Interviewer: This site on a phage tail assembly protein poses a mixed chemical problem: a lysine-bearing strand, an acidic helix and a proline-containing loop, all to be met by one nanobody.

The target sequence: MPEKIVKLSRKYEFPGGDPFDEVRLRPPTYKEIFMDGIGEPRETHLVAGQPMVVTHYEAIDRHLINICQSPRYDALSALEAHDAIDVAEAVCDFFMRQPELHKPST

The starting nanobody: EVQLVESGGGVVQPGRSLRLSCAASGFTFSSYSMHWVRQAPGKGLEWIGNINKRHILSYNPSLKSLVTISRDDSTNTLYLQMNSLRAEDTAIYYCAREDPSGIGLDYWGKGTLVTVSS

Here is the predicted structure of the unmutated complex.
């Protein structure tokens, strides 16, 4: 599973670090998901026959503590809301199936 | 109809940089994850990386220091910047659209040939 890079809408500065315009995340590990109990950041449940998507922002943040490679995790506190949500989506994307390469079929 | 047209290929010297473009039409480009894939002569397909609709990037680990993917949703264009090119980077470079169900890449361009030779 490759790392994910989130390009931010602007360059941010945070004391004690270099300016940054991207966030680089490594994949979560089996230990972090299951043994530490952080779990999946996003789940779909059926409620009265209707799909309901639940996003666990606490789980996302716990994953970010472990997986944020650059900048330092504490620099994420400087992000504007839309950039922060993009980072959250990247955490969720690690739990999605990767597409297969089948050039001749198209 | 969905169309993907790559451009920017050609013959370049080792150590040089090259930027490829992929012009998309026939679909809402900003709603799809897009990929670059290459195929060297006599080799299989090698995934380079992707950029999703939220501009989240993933790269093949063996290539991540050499390539940068970007997209311009206002011009329906996907880009691949390649730096410090080597002879082993000689390949046909394809852009491809990710199927919304996530199973595979449903539409591919015809590719653009990059030849790295002194």
């Amino acid at each position: 599973m490759p790392e994910k890079i989130v390009k931010l809408s602007r360059k941010y500065e945070f004391p004690g670090g270099d300016p940054f315009d991207e966030v680089r995340l490594r994949p979560p590990t089996y230990k972090e998901i299951f043994m530490d109990g952080i779990g999946e950041p996003r789940e779909t449940h059926l409620v009265a026959g209707q799909p309901m998507v639940v996003t666990h922002y606490e789980a996302i943040d716990r994953h970010l503590i472990n997986i944020c490679q650059s900048p330092r995790y504490d620099a994420l506190s400087a992000l504007e809301a839309h950039d922060a949500i993009d980072v959250a989506e990247a955490v969720c994307d690690f739990f999605m199936r990767q597409p297969e390469l089948h050039k001749p079929s198209t | 109809e969905v169309q993907l047209v790559e451009s920017g290929g050609g013959v370049v010297q080792p150590g040089r940089s090259l930027r490829l473009s992929c012009a998309a039409s026939g679909f809402t480009f900003s709603s799809y994850s897009m990929h670059w894939v290459r195929q060297a002569p006599g080799k299989g397909l090698e995934w380079i990386g992707n950029i999703n609709k939220r501009h989240i990037l993933s790269y093949n680990p063996s290539l991540k220091s050499l390539v940068t993917i970007s997209r311009d949703d206002s011009t329906n264009t996907l880009y691949l910047q390649m730096n410090s090119l080597r002879a082993e980077d000689t390949a046909i470079y394809y852009c491809a659209r990710e199927d919304p169900s996530g199973i595979g890449l449903d539409y591919w361009g015809k590719g653009t040939l990059v030849t790295v030779s002194s």

How should I read the comparisons?

Designer: Every structure and binding outcome here is computed from a model, not measured. Each variant is built on the incumbent, the best design so far, and compared with it. Numbering runs sequentially along each chain, without an antibody scheme, and residues are the nanobody's unless assigned to the target.

Interviewer: Would the N52->S variant bind more weakly than the starting design, or more strongly?

Designer: More strongly, by prediction, so it becomes the incumbent. In CDR2, N52 hydrogen-bonds to target D93, whereas the shorter serine has no lasting partner. Losing a hydrogen bond does not explain the gain.

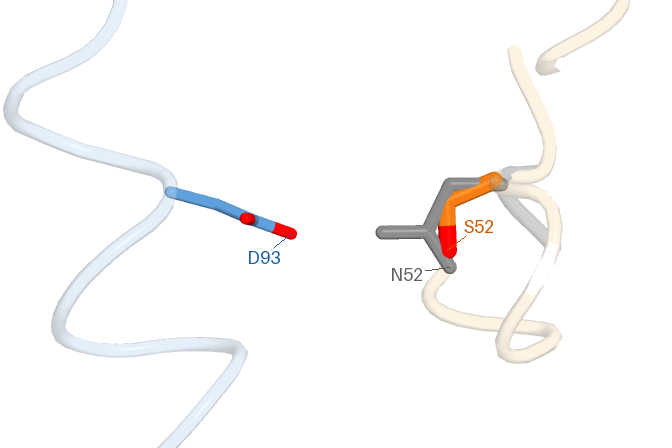
N52->S is shown beside target D93, with the old side chain gray, the new one orange and target residues blue. These views use one predicted model apiece and draw its polar contacts as dashes; the description keeps to bonds found in a majority of the models.

Interviewer: Does Y59->W with G104->L raise, lower or preserve binding?

Designer: It lowers predicted binding, and neither is kept. Tryptophan rests against target I5 as the CDR2 tyrosine does, while position 104 in CDR3 only grazes target P99 and E100 either way. Both mutations add bulk, but the contacts single out neither.

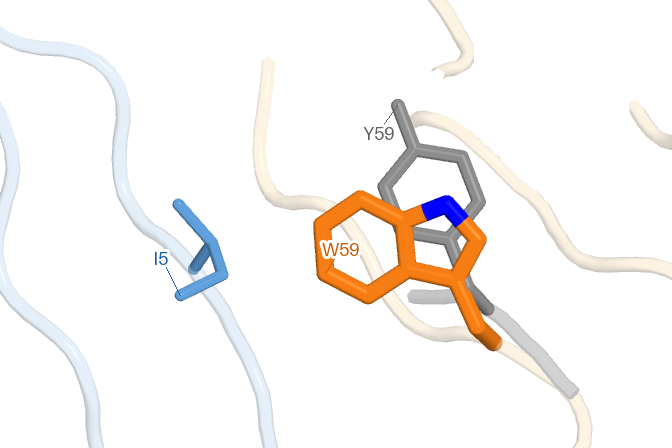
Y59->W is shown with target I5.

Interviewer: Does I103->E strengthen or weaken the complex?

Designer: Neither, in the model, so the incumbent stays. This CDR3 position loses its backbone hydrogen bond to target E100, while framework V37 gains contact with target L101. The two changes may offset each other.

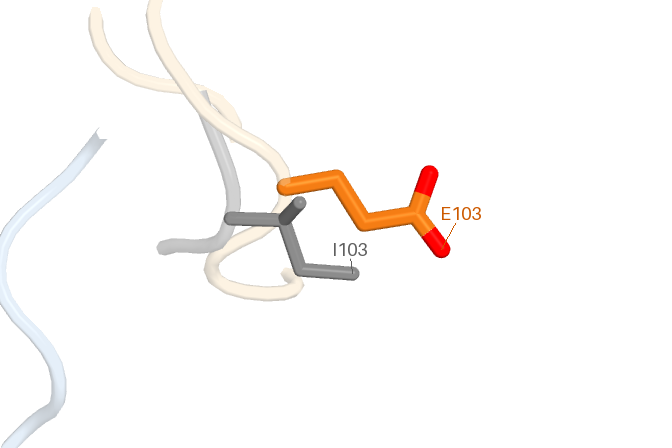
I103->E is shown with no target residue near enough to draw.

Interviewer: Would S58->R help or hurt the interaction?

Designer: Hurt, and badly, the prediction says. The CDR2 serine hydrogen-bonds to target K4, but with arginine the complex cannot be placed reliably. A long, positive side chain might be crowded or repelled beside that lysine. Serine stays.

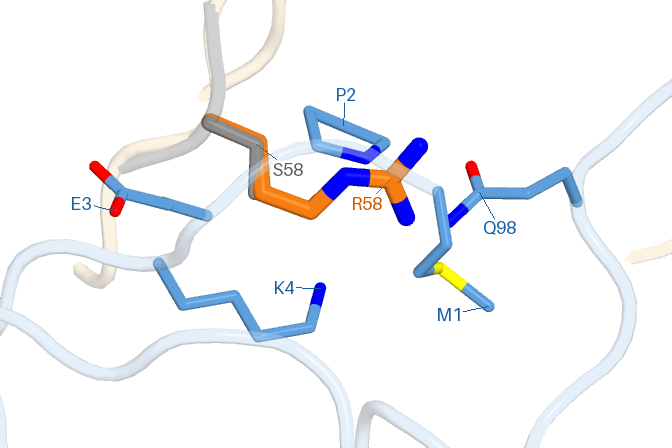
S58->R is laid onto the earlier design's pose, near target M1, P2, E3, K4 and Q98.

Interviewer: Should I expect I56->Y to leave binding intact, or change it?

Designer: Expect a large change for the worse. I56 in CDR2 nestles between K4 on the target's strand and E89 and A90 on its helix. Tyrosine yields no trustworthy arrangement, perhaps because its ring is too large for that space. Isoleucine remains.

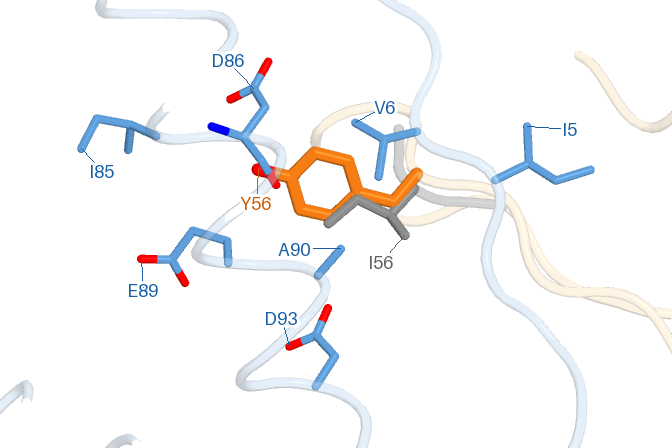
I56->Y is shown among target I5, V6, I85, D86, E89, A90 and D93.

Interviewer: Do H55->M and L57->I make the nanobody stickier?

Designer: Yes, stickier as modelled, and both CDR2 mutations carry forward. H55 only brushes target I5, whereas methionine lies against target K7 and shares a backbone hydrogen bond with it. Position 57 keeps its backbone bond to target I5 and its contact with target K7, though it stops packing against the former.

Nearby, S58 and P61 gain contact with target P2, and S58 bonds to the backbone of target E3. Together the mutations seem to seat CDR2 better along the target's strand, but neither can be credited alone.

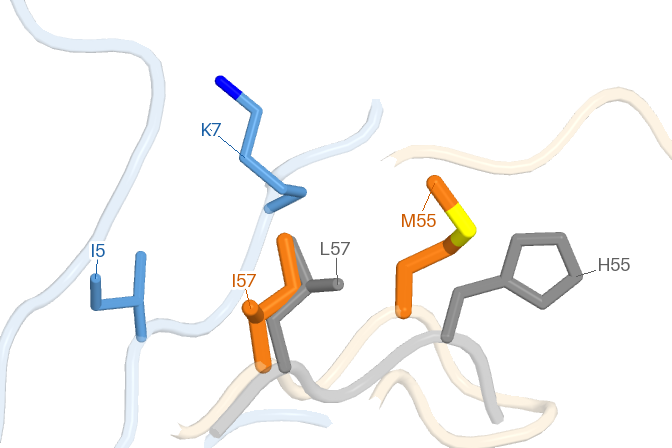
H55->M and L57->I are shown with target I5 and K7.

Interviewer: Would K53->H bind more weakly than the incumbent, or more strongly?

Designer: More strongly, according to the prediction, and it is adopted. Neither side chain at this CDR2 position holds a steady contact with the target, so the interface offers no direct explanation.

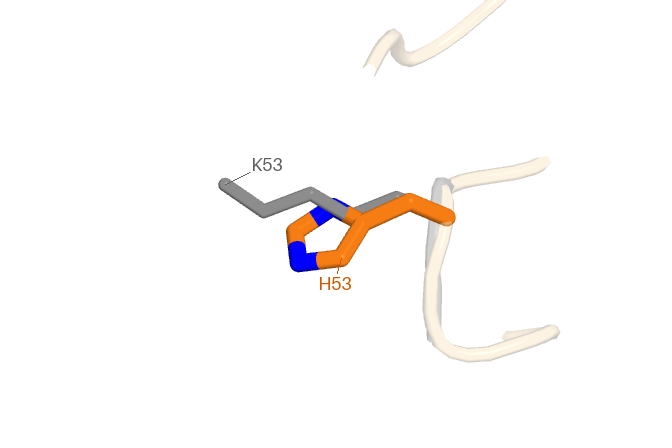
K53->H is shown with no target residue within drawing distance.

Interviewer: Tell me whether Y59->M raises, lowers or preserves binding.

Designer: It lowers computed binding. Tyrosine leans on target I5, while methionine merely skims target P2, E3 and I5, and S58 loses its bond to the target E3 backbone. The ring, which stays, may help steady its neighbour.

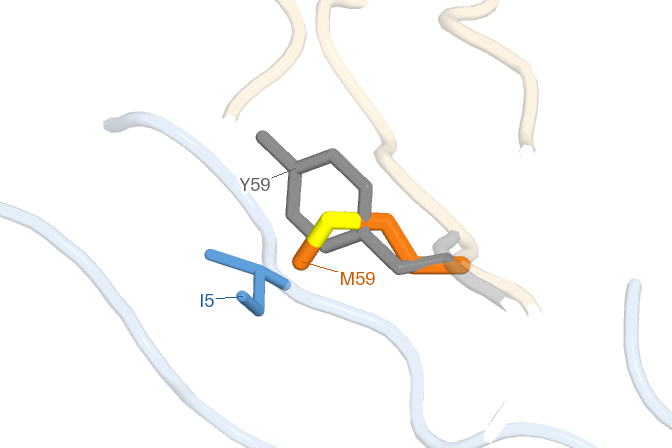
Y59->M is shown beside target I5.

Interviewer: Does Y59->L strengthen or weaken the complex?

Designer: It weakens the modelled complex and is dropped. Leucine gives up target I5 and scarcely reaches target P2 and E3. The same S58 bond disappears, as does the packing of M55 against target K7. Hydrophobicity alone apparently cannot replace tyrosine's reach and flat shape.

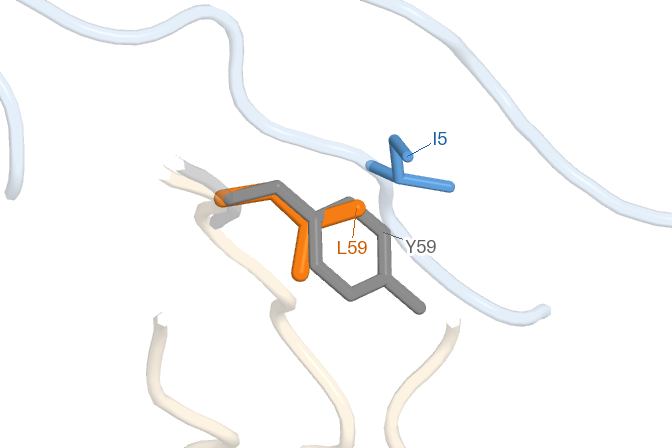
Y59->L is shown beside target I5.

Interviewer: Would I56->V with L105->F help or hurt?

Designer: Hurt, by prediction, so neither is kept. The smaller valine retains target K4 and A90 but loses target E89. In CDR3, phenylalanine adds target E100 to leucine's contacts with target P99 and L101. Meanwhile, framework W47 loses target L101 and S58 loses target P2. Either mutation could be disturbing the fit.

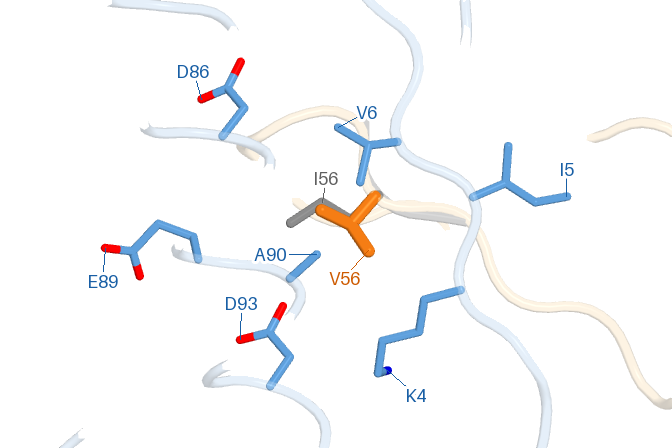
I56->V is shown among target K4, I5, V6, D86, E89, A90 and D93.

Interviewer: Should I expect I57->Q, Y59->F and G104->R to leave binding intact?

Designer: Expect it to become far worse, so the incumbent stands. Glutamine keeps the backbone bond to target I5, but both it and M55 lose their packing against target K7. Phenylalanine still meets target I5, and arginine, like glycine, hardly engages target P99 and E100. Losing nonpolar cover on the lysine's carbon chain may contribute, though no mutation is isolated.

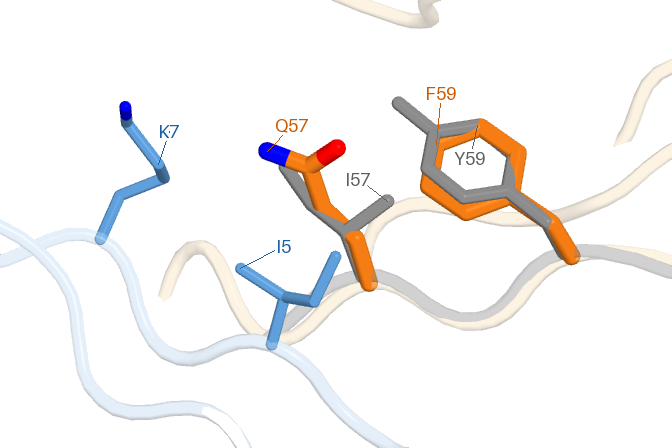
I57->Q and Y59->F are shown with target I5 and K7.

Interviewer: Do S58->K, Y59->K and D106->L make it stickier?

Designer: No, far less sticky in the prediction, and all are discarded. In the incumbent, S58 engages target P2, E3 and K4, Y59 meets target I5, and D106 in CDR3 grazes target P104. The variant has no dependable bound structure. Two new positive charges near target K4 are one possible cause.

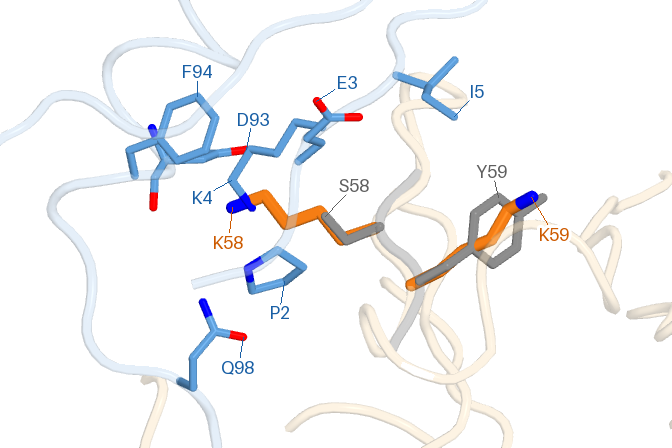
S58->K and Y59->K are laid onto the earlier design's pose, near target P2, E3, K4, I5, D93, F94 and Q98.

Interviewer: Would I57->V bind more weakly or more strongly?

Designer: More weakly, the model suggests, so isoleucine stays. Both residues make the backbone bond to target I5 and touch target K7. Valine, one carbon smaller, may pack less fully, but the contacts show no difference.

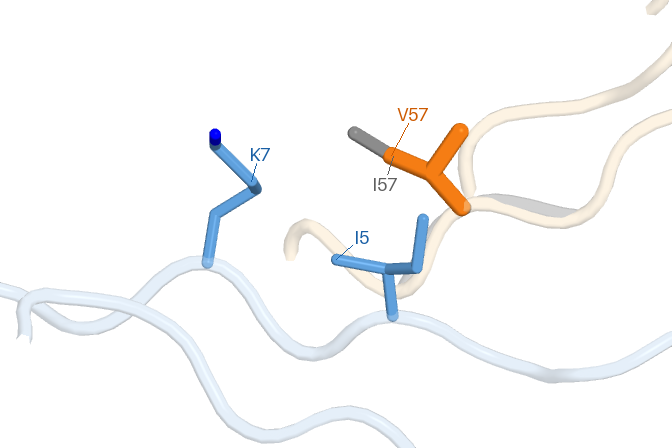
I57->V is shown with target I5 and K7.

Interviewer: Does M55->D with I103->E raise, lower or preserve binding?

Designer: It lowers predicted binding, and the pair is dropped. Aspartate keeps the backbone bond to target K7 but loses the packing, and forms no salt bridge despite its opposite charge. Position 103 loses its bond to target E100. Since I103->E alone is about neutral in an earlier design, suspicion falls on aspartate.

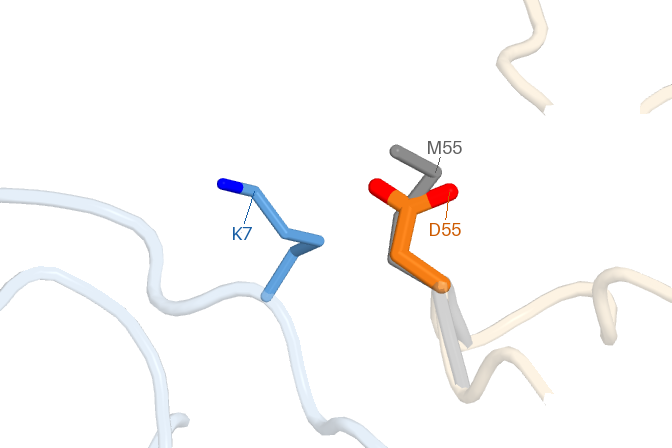
M55->D is shown beside target K7.

Interviewer: Do M55->H, S58->T and I103->E strengthen or weaken the complex?

Designer: They weaken it, as computed, leaving the incumbent in place. Histidine holds only the backbone bond to target K7. Threonine retains target P2 and K4 but loses the bond to target E3, and glutamate just brushes target E100 without bonding. Any of these losses could matter.

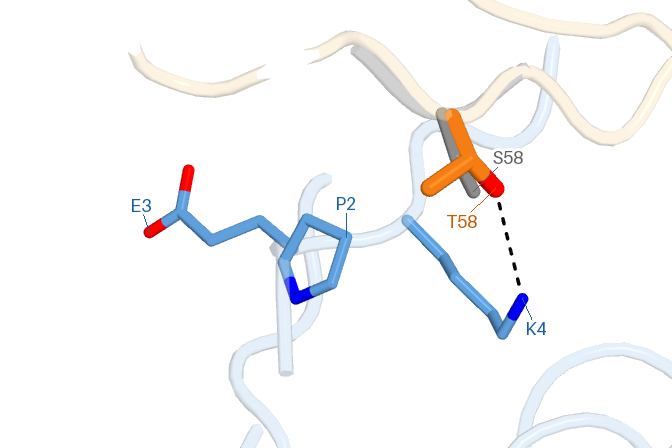
S58->T is shown with target P2, E3 and K4.

Interviewer: Would M55->H with G104->T help or hurt?

Designer: Neither, really, in the prediction, so the incumbent remains. Histidine again keeps the backbone bond to target K7 without the packing, and position 104 stays at the fringe of target P99 and E100. That packing thus looks dispensable here, which tentatively points to S58->T in the preceding variant.

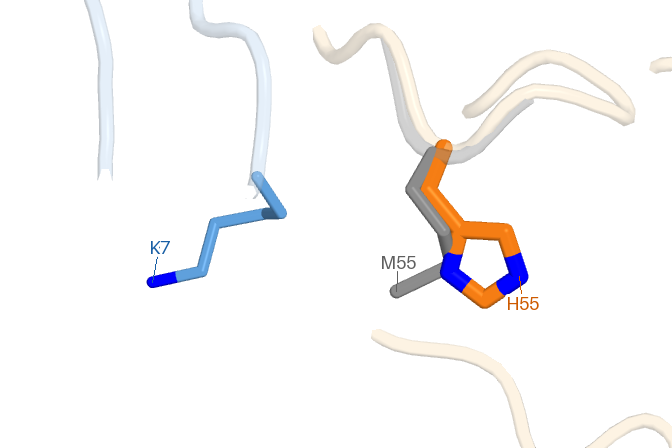
M55->H is shown beside target K7.

Interviewer: Should I expect M55->W, S58->K and I103->W to leave binding intact, or change it?

Designer: Expect a change much for the worse, and this variant is set aside. The incumbent's residues bond to target K7, to target E3 and K4, and to target E100, respectively, but the variant's placement is too uncertain to read. Every variant with a long, positive residue at 58 shares that problem, making lysine the leading suspect.

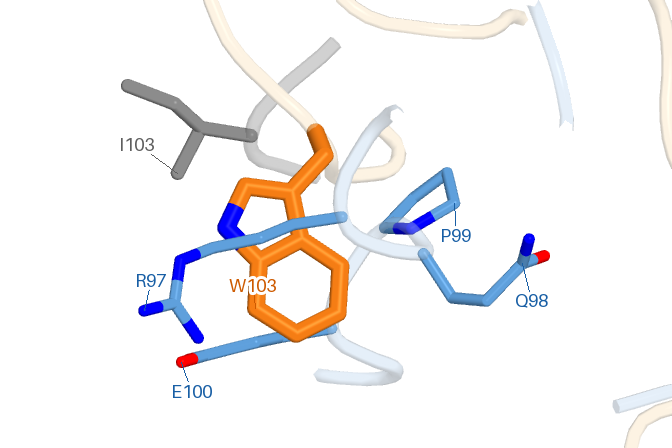
I103->W is laid onto the earlier design's pose, near target R97, Q98, P99 and E100.

Interviewer: Do M55->W, I103->E and G104->I make it stickier?

Designer: Yes, predicted to be stickier, and all three carry forward. Tryptophan preserves both the backbone bond and the packing with target K7, although I57 loses its contact there. Glutamate this time retains the backbone bond to target E100, and position 104 still only skims target P99 and E100. The broad indole ring may cover the lysine better, but the gain belongs to the combination.

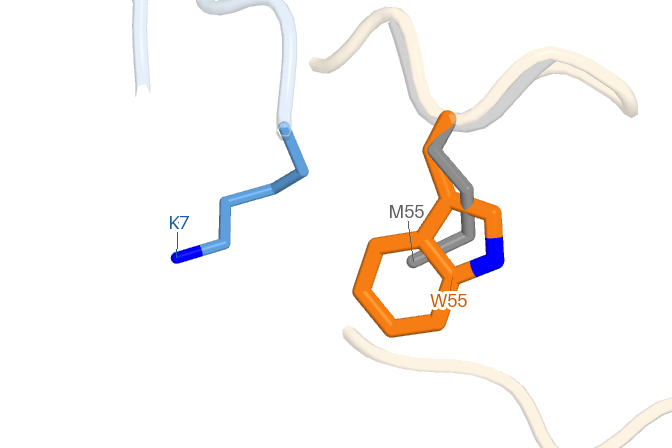
M55->W is shown beside target K7.

Interviewer: Would R54->Y bind more weakly than the incumbent, or more strongly?

Designer: Far more weakly, by prediction, so arginine stays. Both residues at this CDR2 position lie against target D86 and E89, but only arginine forms a salt bridge with target D86. This suggests that the acidic helix needs a charged partner as well as a snug one.

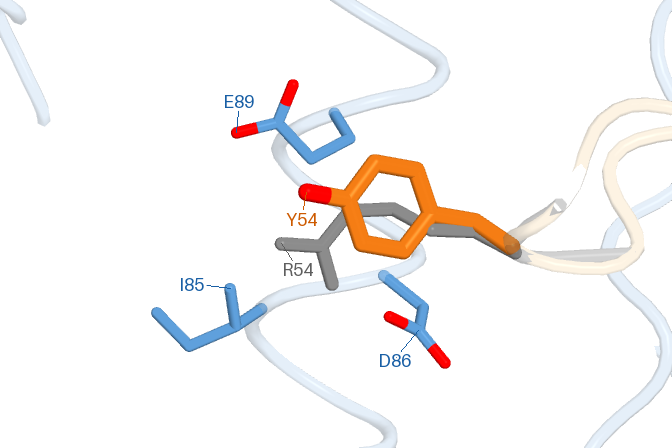
R54->Y is shown with target I85, D86 and E89.

Interviewer: Which design comes out best overall?

Designer: The one carrying N52->S, K53->H, H55->W, L57->I, I103->E and G104->I, which is predicted to bind far better than the start.

Its sequence: EVQLVESGGGVVQPGRSLRLSCAASGFTFSSYSMHWVRQAPGKGLEWIGNISHRWIISYNPSLKSLVTISRDDSTNTLYLQMNSLRAEDTAIYYCAREDPSGEILDYWGKGTLVTVSS

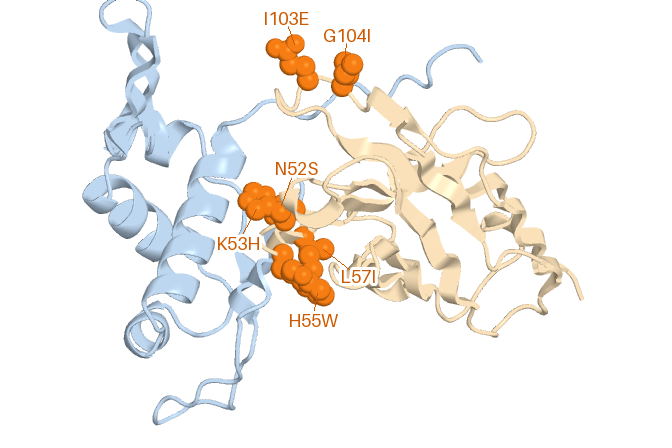
The final complex is shown with the target pale blue, the binder pale orange and the side chains that differ from the start as orange spheres.

Interviewer: What does this target want from a binder?

Designer: The predictions favor a CDR2 that pairs its backbone with the target's strand, position 55 with target K7 and position 57 with target I5. Around that pairing, they favor positive R54 opposite target D86, medium-sized aliphatic I56 between strand and helix, and isoleucine over valine at 57. Small, hydrogen-bonding S58 and aromatic Y59 hold the target's N-terminal stretch. Tryptophan suits 55, at least alongside E103 and I104.

On the target's loop, the modelled interface surrounds target L101 with nonpolar framework residues V37, L45 and W47, sets L105 against target P99 and lays W108 along target H102 to P104. Position 103 contributes through its backbone.

The predictions argue against removing the charge at 54, putting a bulky ring at 56, placing long, positive side chains at 58 or replacing the ring at 59 with an aliphatic chain. Less certainly, they also disfavor aspartate at 55 and glutamine at 57.